A minibinder against a DUF4259 domain-containing protein

The target, a DUF4259 domain-containing protein from the Terrabacteria group: MAYEDRTYHGIQGAGDDEEEWQPARLLVEKPEPGPTERRNATVLRELRAKDEDELGGYGWGYNGGGTSRAAAAILADALDLGTPEKAGLSISEWPQDDTLVALREDFCVDFLGQFASEWRLGRAAVLRWARGWYLQRGIAELPEALRELPPLVDLD

The starting binder, of 66 residues: RSNKFSDEQIKKLIRRFLEIFALEFGNDDIDSIFNDAYTEFKNDHSDDVDVDDIVDFVAEFLKEYR

The predicted pose of the binder on its target:
Amino acid sequence: MAYEDRTYHGIQGAGDDEEEWQPARLLVEKPEPGPTERRNATVLRELRAKDEDELGGYGWGYNGGGTSRAAAAILADALDLGTPEKAGLSISEWPQDDTLVALREDFCVDFLGQFASEWRLGRAAVLRWARGWYLQRGIAELPEALRELPPLVDLD
Amino acid sequence: RSNKFSDEQIKKLIRRFLEIFALEFGNDDIDSIFNDAYTEFKNDHSDDVDVDDIVDFVAEFLKEYR
Repeated sequence: MAYEDRTYHGIQGAGDDEEEWQPARLLVEKPEPGPTERRNATVLRELRAKDEDELGGYGWGYNGGGTSRAAAAILADALDLGTPEKAGLSISEWPQDDTLVALREDFCVDFLGQFASEWRLGRAAVLRWARGWYLQRGIAELPEALRELPPLVDLD
Repeated sequence: RSNKFSDEQIKKLIRRFLEIFALEFGNDDIDSIFNDAYTEFKNDHSDDVDVDDIVDFVAEFLKEYR
């Protein structure tokens, strides 16, 4: 199942108010079944590992610039908008289309703004959320990755 | 080391996934099933849960509920 081929793993350092800021990491991992420990999951790639992000970086648990940057990276990878060489898209590379910008920002509100410091989220869940987002708004023209996703009601 | 999700965070995520996934089942009355879903989630899961656990639970809950 190609839509189940990735798990996103967010790792944000300790959040103590007096600790020096640490860059968060976004890993793309090979999926592991069930609630088993995933510390040794195979890392397929790191989103924007080679970008100079020490001035901006990623963040979650709040809504702001760091969450928008994380959303762009995750959604671009999940929707196959980036390439393996780029490991997602930076927010400056994110499409300027109003629909895609709204999708990205609502991903922050719905997910990243609610997340704990460390979390895992499967690509299938990202894609199903995104398709539901389009359906709620009556937008019939779906990105290709969302058209290939089987309806949840048809899965056994 | 990851922090645990709070009960408030879990409730918000359950509601969000119910709202999105229920559209595929033609259900738009999430308020009627939210308390049942949250109660069952809490009965079935320990305090150490992740987003994937919530997603998997909501998907299965809706399949069985219909």

The site combines helical surface, including the target's Phe111, Trp129 and Arg128, with a strand from Glu118 to Gly122 and a loop bearing Leu152 and Val153. The binder meets it chiefly through its first and third helices and its N-terminal loop. All structures and binding effects described here come from prediction, not measurement. Each design is compared with the incumbent, the best one so far.

The first design combines Arg1Gly and Arg16Glu. The binder's Arg1 only grazes the target's Ser117, while Arg16 forms a salt bridge with the target's Asp110. Were the binder to take on both mutations, the predicted result would be a loss of binding. Gly1 has no stable contact, and Glu16 puts a negative charge beside Asp110. Repulsion is the likely cause, although neither mutation is tested alone.

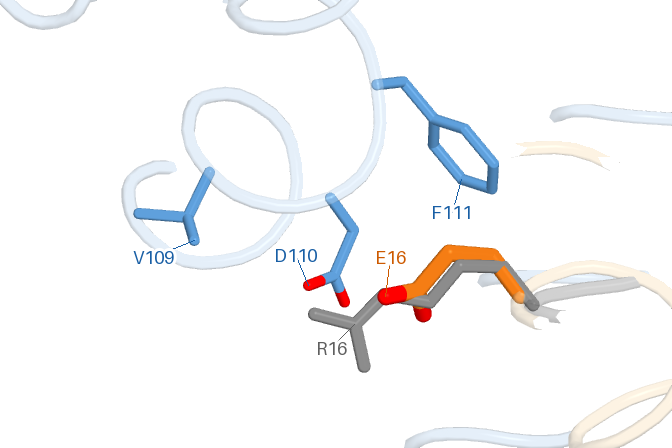
Arg16Glu near the target's Val109, Asp110 and Phe111, with the old side chain gray, the new one orange and target residues blue. Here and below, any dashes link polar atoms that lie close in one sampled model; the text goes by what most predictions agree on, which may be fewer bonds.

Asp50Glu lengthens a binder loop residue that packs against the target's Trp119 and Arg120 and hydrogen-bonds to the Arg120 backbone. The mutation leaves predicted binding essentially unchanged, and the incumbent stays. Glu50 gives up the hydrogen bond and rests on the target's Thr36 and Arg120, apparently an even exchange.

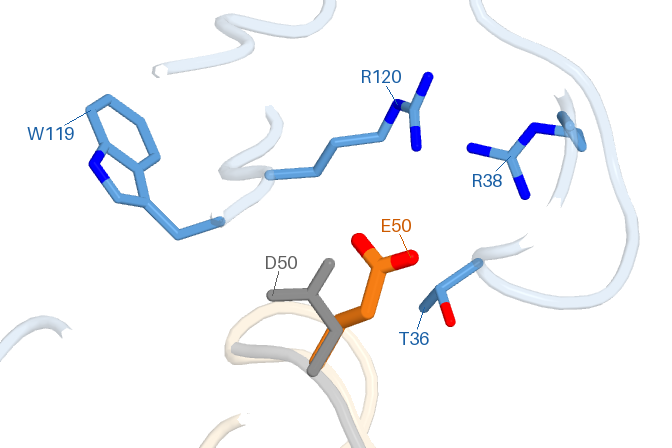
Asp50Glu with the target's Thr36, Arg38, Trp119 and Arg120.

Arg16Lys and Phe21Asn alter the binder's salt bridge to the target's Asp110 and a ring lying on the target's Arg128 and Leu152. Predicted engagement is reduced. Lys16 keeps the bridge, but Asn21 reaches only Leu152, which the binder's Glu24 and Phe25 no longer pack against. Suspicion falls on the missing ring, without excluding a cost from lysine.

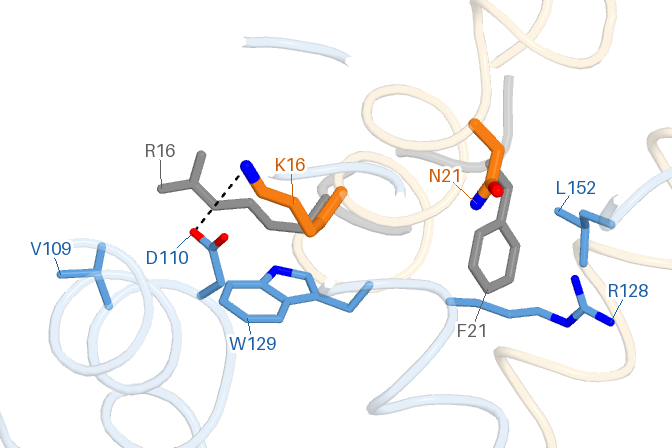
Arg16Lys and Phe21Asn with the target's Asp110, Arg128, Trp129 and Leu152.

Phe21Glu replaces the same ring over the target's Arg128 and Leu152, this time alone. Were the binder to adopt it, binding would be expected to weaken. The pose shifts, Glu21 forms no salt bridge with Arg128, and the binder's Glu24 and Phe25 again let go of Leu152. A nonpolar ring here seems to hold its neighbors in place as well.

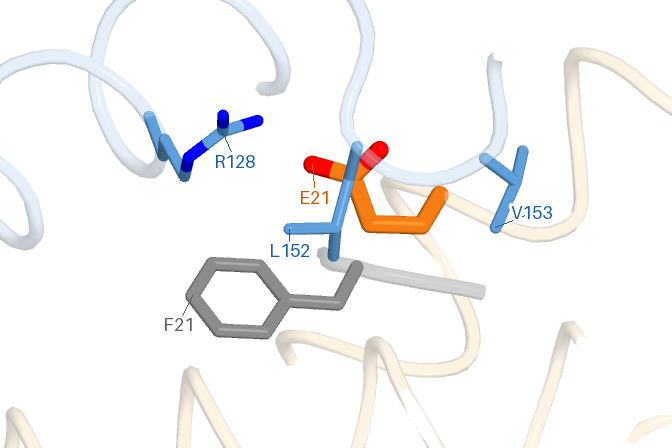
Phe21Glu with the target's Arg128, Leu152 and Val153.

Leu13Met changes a residue in the binder's first helix that only brushes the target's Asp110, Phe111, Gln114 and Phe115. It strengthens predicted binding, and this design becomes the incumbent. Met13 packs against Gln114, probably because a longer, unbranched side chain reaches a surface that leucine fits loosely.

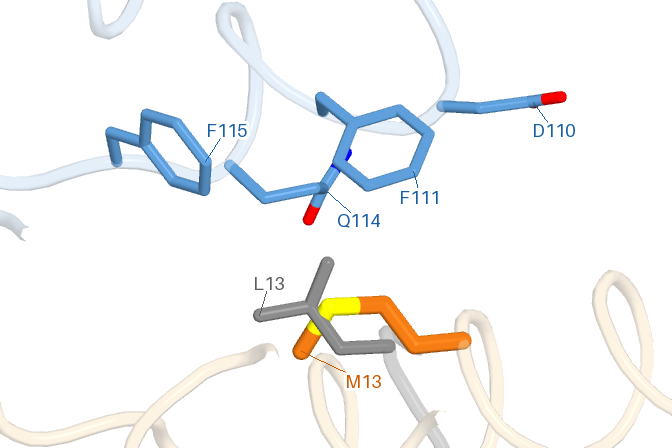
Leu13Met with the target's Asp110, Phe111, Gln114 and Phe115.

Glu24Phe and Asp50Tyr exchange two acids for aromatics. In the incumbent, Glu24 pairs with the target's Arg131, packs on its Leu152 and hydrogen-bonds to that residue's backbone, while Asp50 rests on the target's Thr36. Computed engagement is greatly reduced. No reliable pose emerges, so the new contacts are unknown. Phenylalanine cannot supply the polar bonds of Glu24, but either mutation could be responsible.

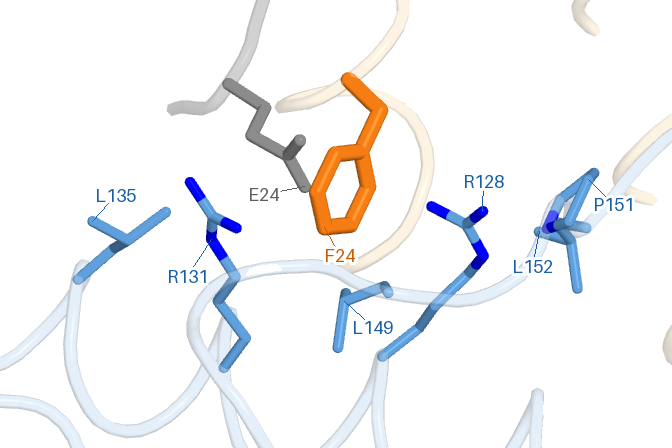
Glu24Phe with the target's Arg128, Arg131, Leu135 and Leu152.

Gln9Lys and Phe25Ile come together. The binder's Gln9 hydrogen-bonds to the backbone of the target's Gln114, and Phe25 covers the target's Leu152 and Val153. With both mutations, the binder would be predicted to bind less well. Lys9 hardly reaches Gln114, and Ile25 retains only Val153, so either loss might account for the decline.

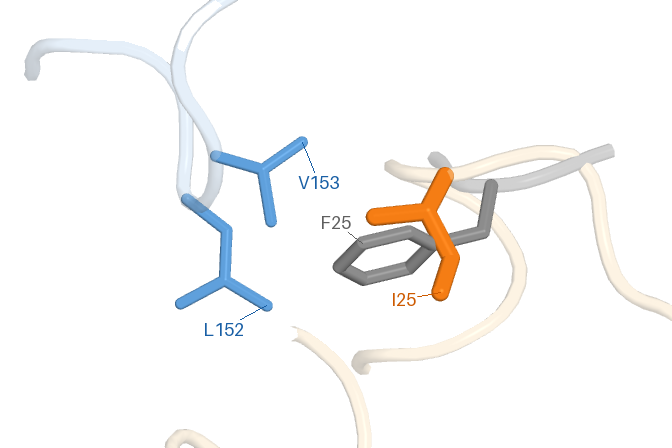
Phe25Ile with the target's Leu152 and Val153.

Gln9Lys alone replaces the amide bonded to the backbone of the target's Gln114. It weakens predicted binding. The hydrogen bond is again absent, suggesting that glutamine places a donor where the longer, more mobile lysine does not. This mutation suffices for a decline, leaving the effect of Phe25Ile unresolved.

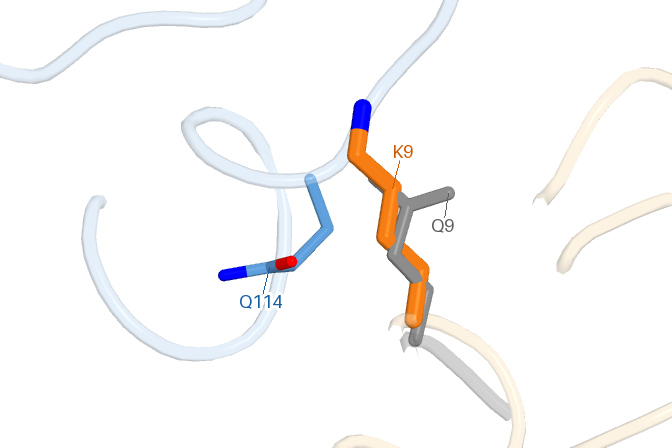
Gln9Lys with the target's Gln114.

Glu19Val alters a residue of the binder's first helix that scarcely meets the target's Gln136. Predicted engagement falls sharply. Val19 is just as peripheral, so the contacts do not explain the result. One possibility is that valine, branched close to the backbone, suits the helix poorly.

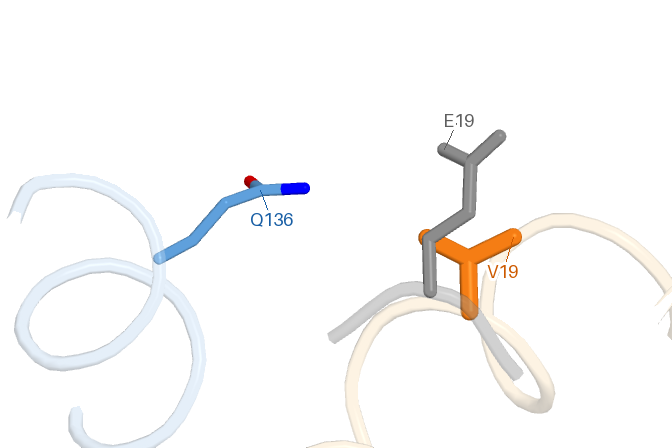
Glu19Val with the target's Gln136.

Ser2Phe enlarges a residue in the binder's N-terminal loop that lightly touches the target's Ala116 and Glu118. Were the binder to take it on, the computed result would be an improvement in binding, and it joins Met13 in the incumbent. Phe2 lies across the target's Glu118, Trp119 and Arg120, while the binder's Arg1 and Asn3 gain hydrogen bonds nearby. The ring plausibly fastens the loop against the target's strand.

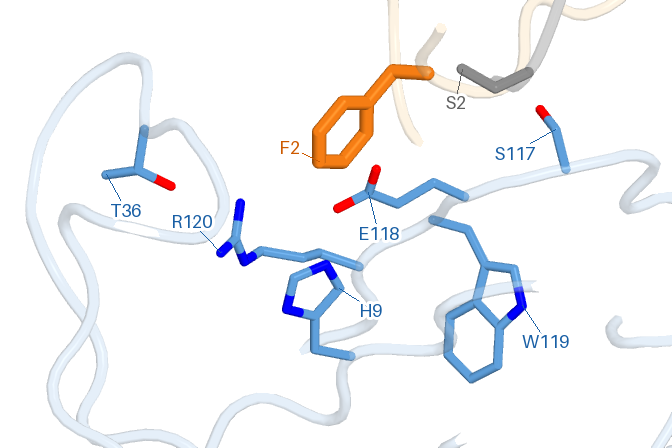
Ser2Phe with the target's Thr36, Glu118, Trp119 and Arg120, the old binder laid onto the new pose.

Leu23Ala shortens a binder side chain resting on the target's Leu135. Predicted binding stays about the same, and the incumbent is retained. Ala23 still contacts Leu135 and also meets the target's Gln136, so the helix seems to lie close enough for a methyl group to serve.

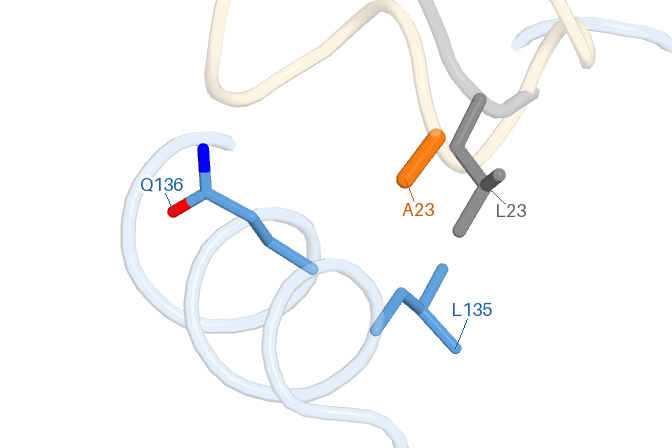
Leu23Ala with the target's Leu135 and Gln136.

Asn3Phe changes a binder residue that packs on the target's Phe115 and hydrogen-bonds with its Ala116, Ser117 and Glu118. Modelled engagement is comparable to the incumbent's, and the mutation is not kept. Phe3 preserves the backbone pairing with Glu118 and packs along Gln114, Phe115 and Ala116. Added packing may offset the hydrogen bonds it loses.

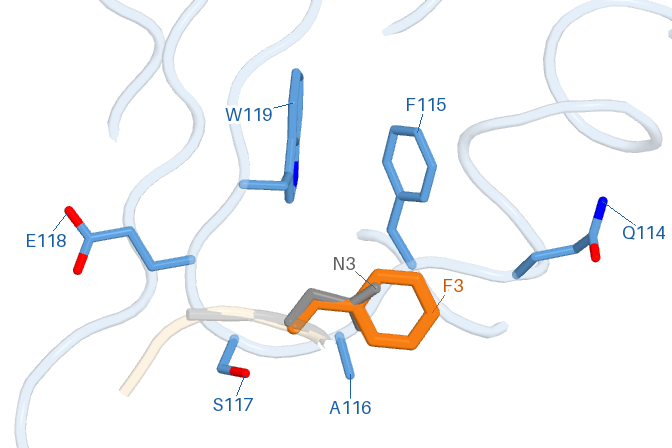
Asn3Phe beside the target's residues Gln114 to Trp119.

Phe5Ala and Phe17Tyr modify two binder rings, the first lying on the target's Gln114 and Phe115, the second on its Phe111 and Trp129. Were the binder to carry both, a large loss of binding would be expected. Ala5 makes no lasting contact, Tyr17 keeps only Phe111, and the binder's Gln9 loses its hydrogen bond. Diminished aromatic packing is a likely cause, though the two effects cannot be separated.

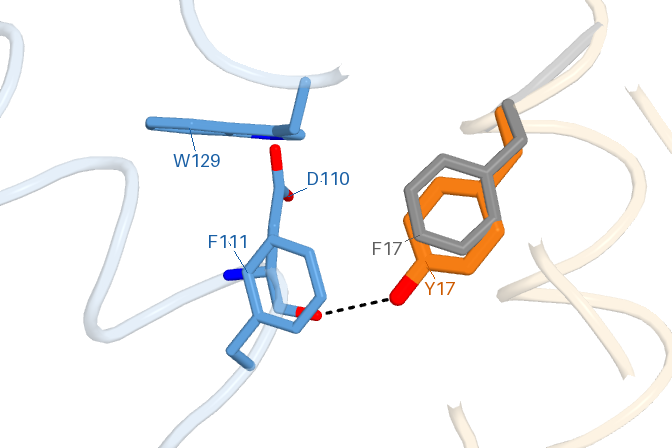
Phe17Tyr with the target's Asp110, Phe111 and Trp129.

Lys12His replaces a residue of the binder's first helix that just skims the target's Gln114. It weakens predicted binding. His12 packs on Gln114, so the contacts offer no clear explanation. Losing a positive charge near the target's Asp110, or a residue well suited to helices, might outweigh the added packing.

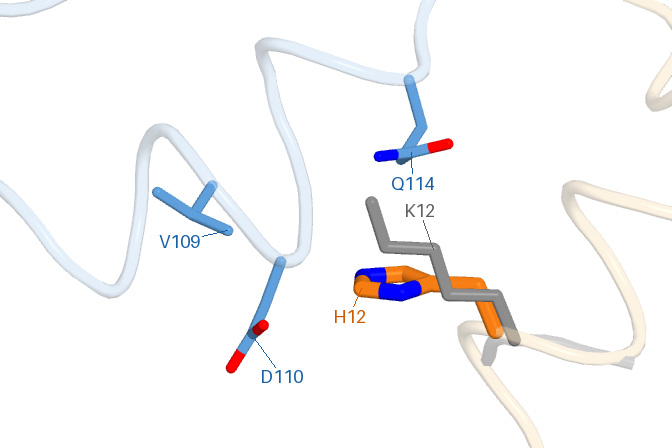
Lys12His with the target's Val109, Asp110 and Gln114.

Phe21Tyr adds a hydroxyl to the binder ring that, in the incumbent, packs on the target's Arg128, Trp129 and Leu152. Predicted engagement is much reduced. Tyr21 keeps Arg128 and Leu152 but loses Trp129. Since asparagine and glutamate also appear in poorer designs, this position probably needs a side chain that is both large and nonpolar.

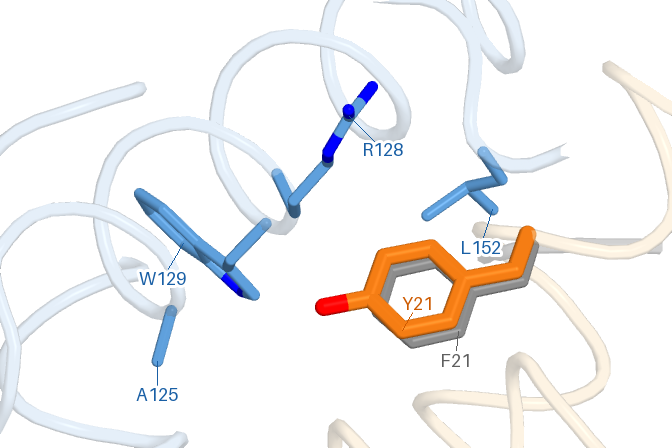
Phe21Tyr with the target's Ala125, Arg128, Trp129 and Leu152.

Phe2Tyr and Val51Ala are made together. The binder's Phe2 spans the target's Glu118 to Arg120, and Val51, in the third helix, packs on the target's Phe111, Phe115 and Leu121. With this pair, the binder would be predicted to bind better, and both enter the incumbent. Tyr2 keeps its packing on Glu118 and Trp119 and hydrogen-bonds to the Arg120 backbone. Ala51 loses Leu121, but the binder's Val55 now reaches Phe111, as though the helix settles closer. Either mutation, or both, may supply the gain.

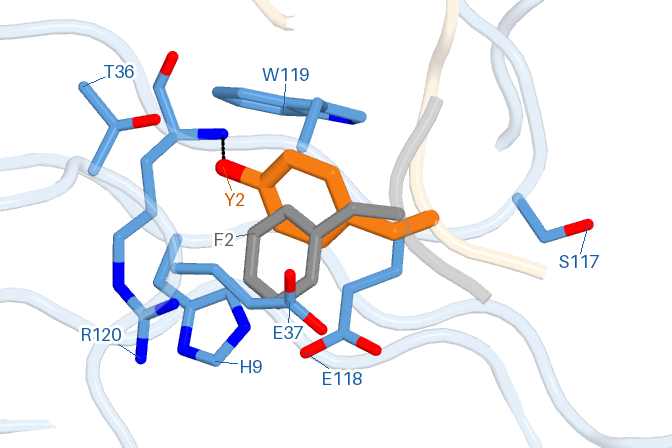
Phe2Tyr with the target's Thr36, Glu118, Trp119 and Arg120.

Asn3Asp charges a binder residue that now packs on the target's Phe115, Ala116 and Trp119, hydrogen-bonds to the Ala116 backbone and pairs backbone to backbone with Glu118. It weakens predicted binding. Asp3 finds other hydrogen bonds, to Ser117 and Glu118, but loses the pairing and the contacts with both rings. As asparagine and phenylalanine are each accepted, the negative charge is the likely difficulty.

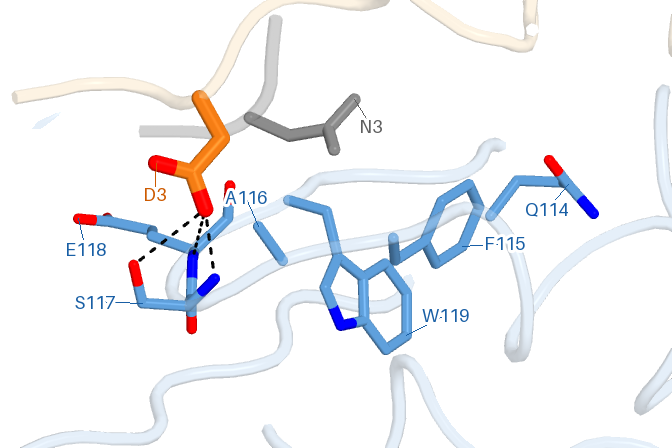
Asn3Asp beside the target's residues Gln114 to Trp119.

The best design overall carries Ser2Tyr, Leu13Met and Val51Ala. Its modelled interface is confident, and it is predicted to bind far better than the starting binder.

Its sequence: RYNKFSDEQIKKMIRRFLEIFALEFGNDDIDSIFNDAYTEFKNDHSDDVDADDIVDFVAEFLKEYR

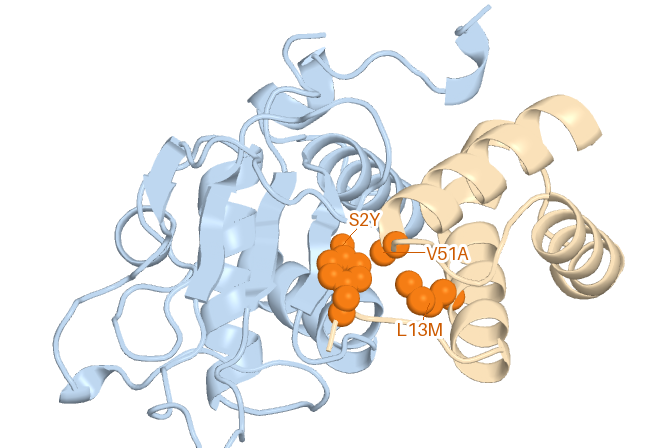
The whole final complex, with the target pale blue, the binder pale orange and the side chains that differ from the start as orange spheres.

For this target, the predictions favor a nonpolar face on the binder's first helix. The evidence is clearest for Phe21, against the target's Arg128, Trp129 and Leu152, and for Met13, against its Gln114. The binder's Phe5, Phe17 and Phe25 extend the aromatic packing and seem worth keeping, although each is altered only alongside another mutation. Along the target's strand, the predictions favor an aromatic ring at binder position 2 and an uncharged residue at position 3 that preserves the backbone pairing with Glu118. Alanine serves at binder positions 23 and, alongside Tyr2, 51, and either acid serves at 50.

Around this core, the favored binder has Gln9 bonded to the backbone of the target's Gln114, a positive residue at 16 facing the target's Asp110 and, on less direct evidence, Glu24 beside the target's Leu152. The predictions argue against polar groups at binder position 21, even a single hydroxyl, against aspartate at 3 and lysine at 9, and probably against an acid at 16. They also favor keeping the binder's Lys12 over histidine and Glu19 over valine, though both make little contact with the target.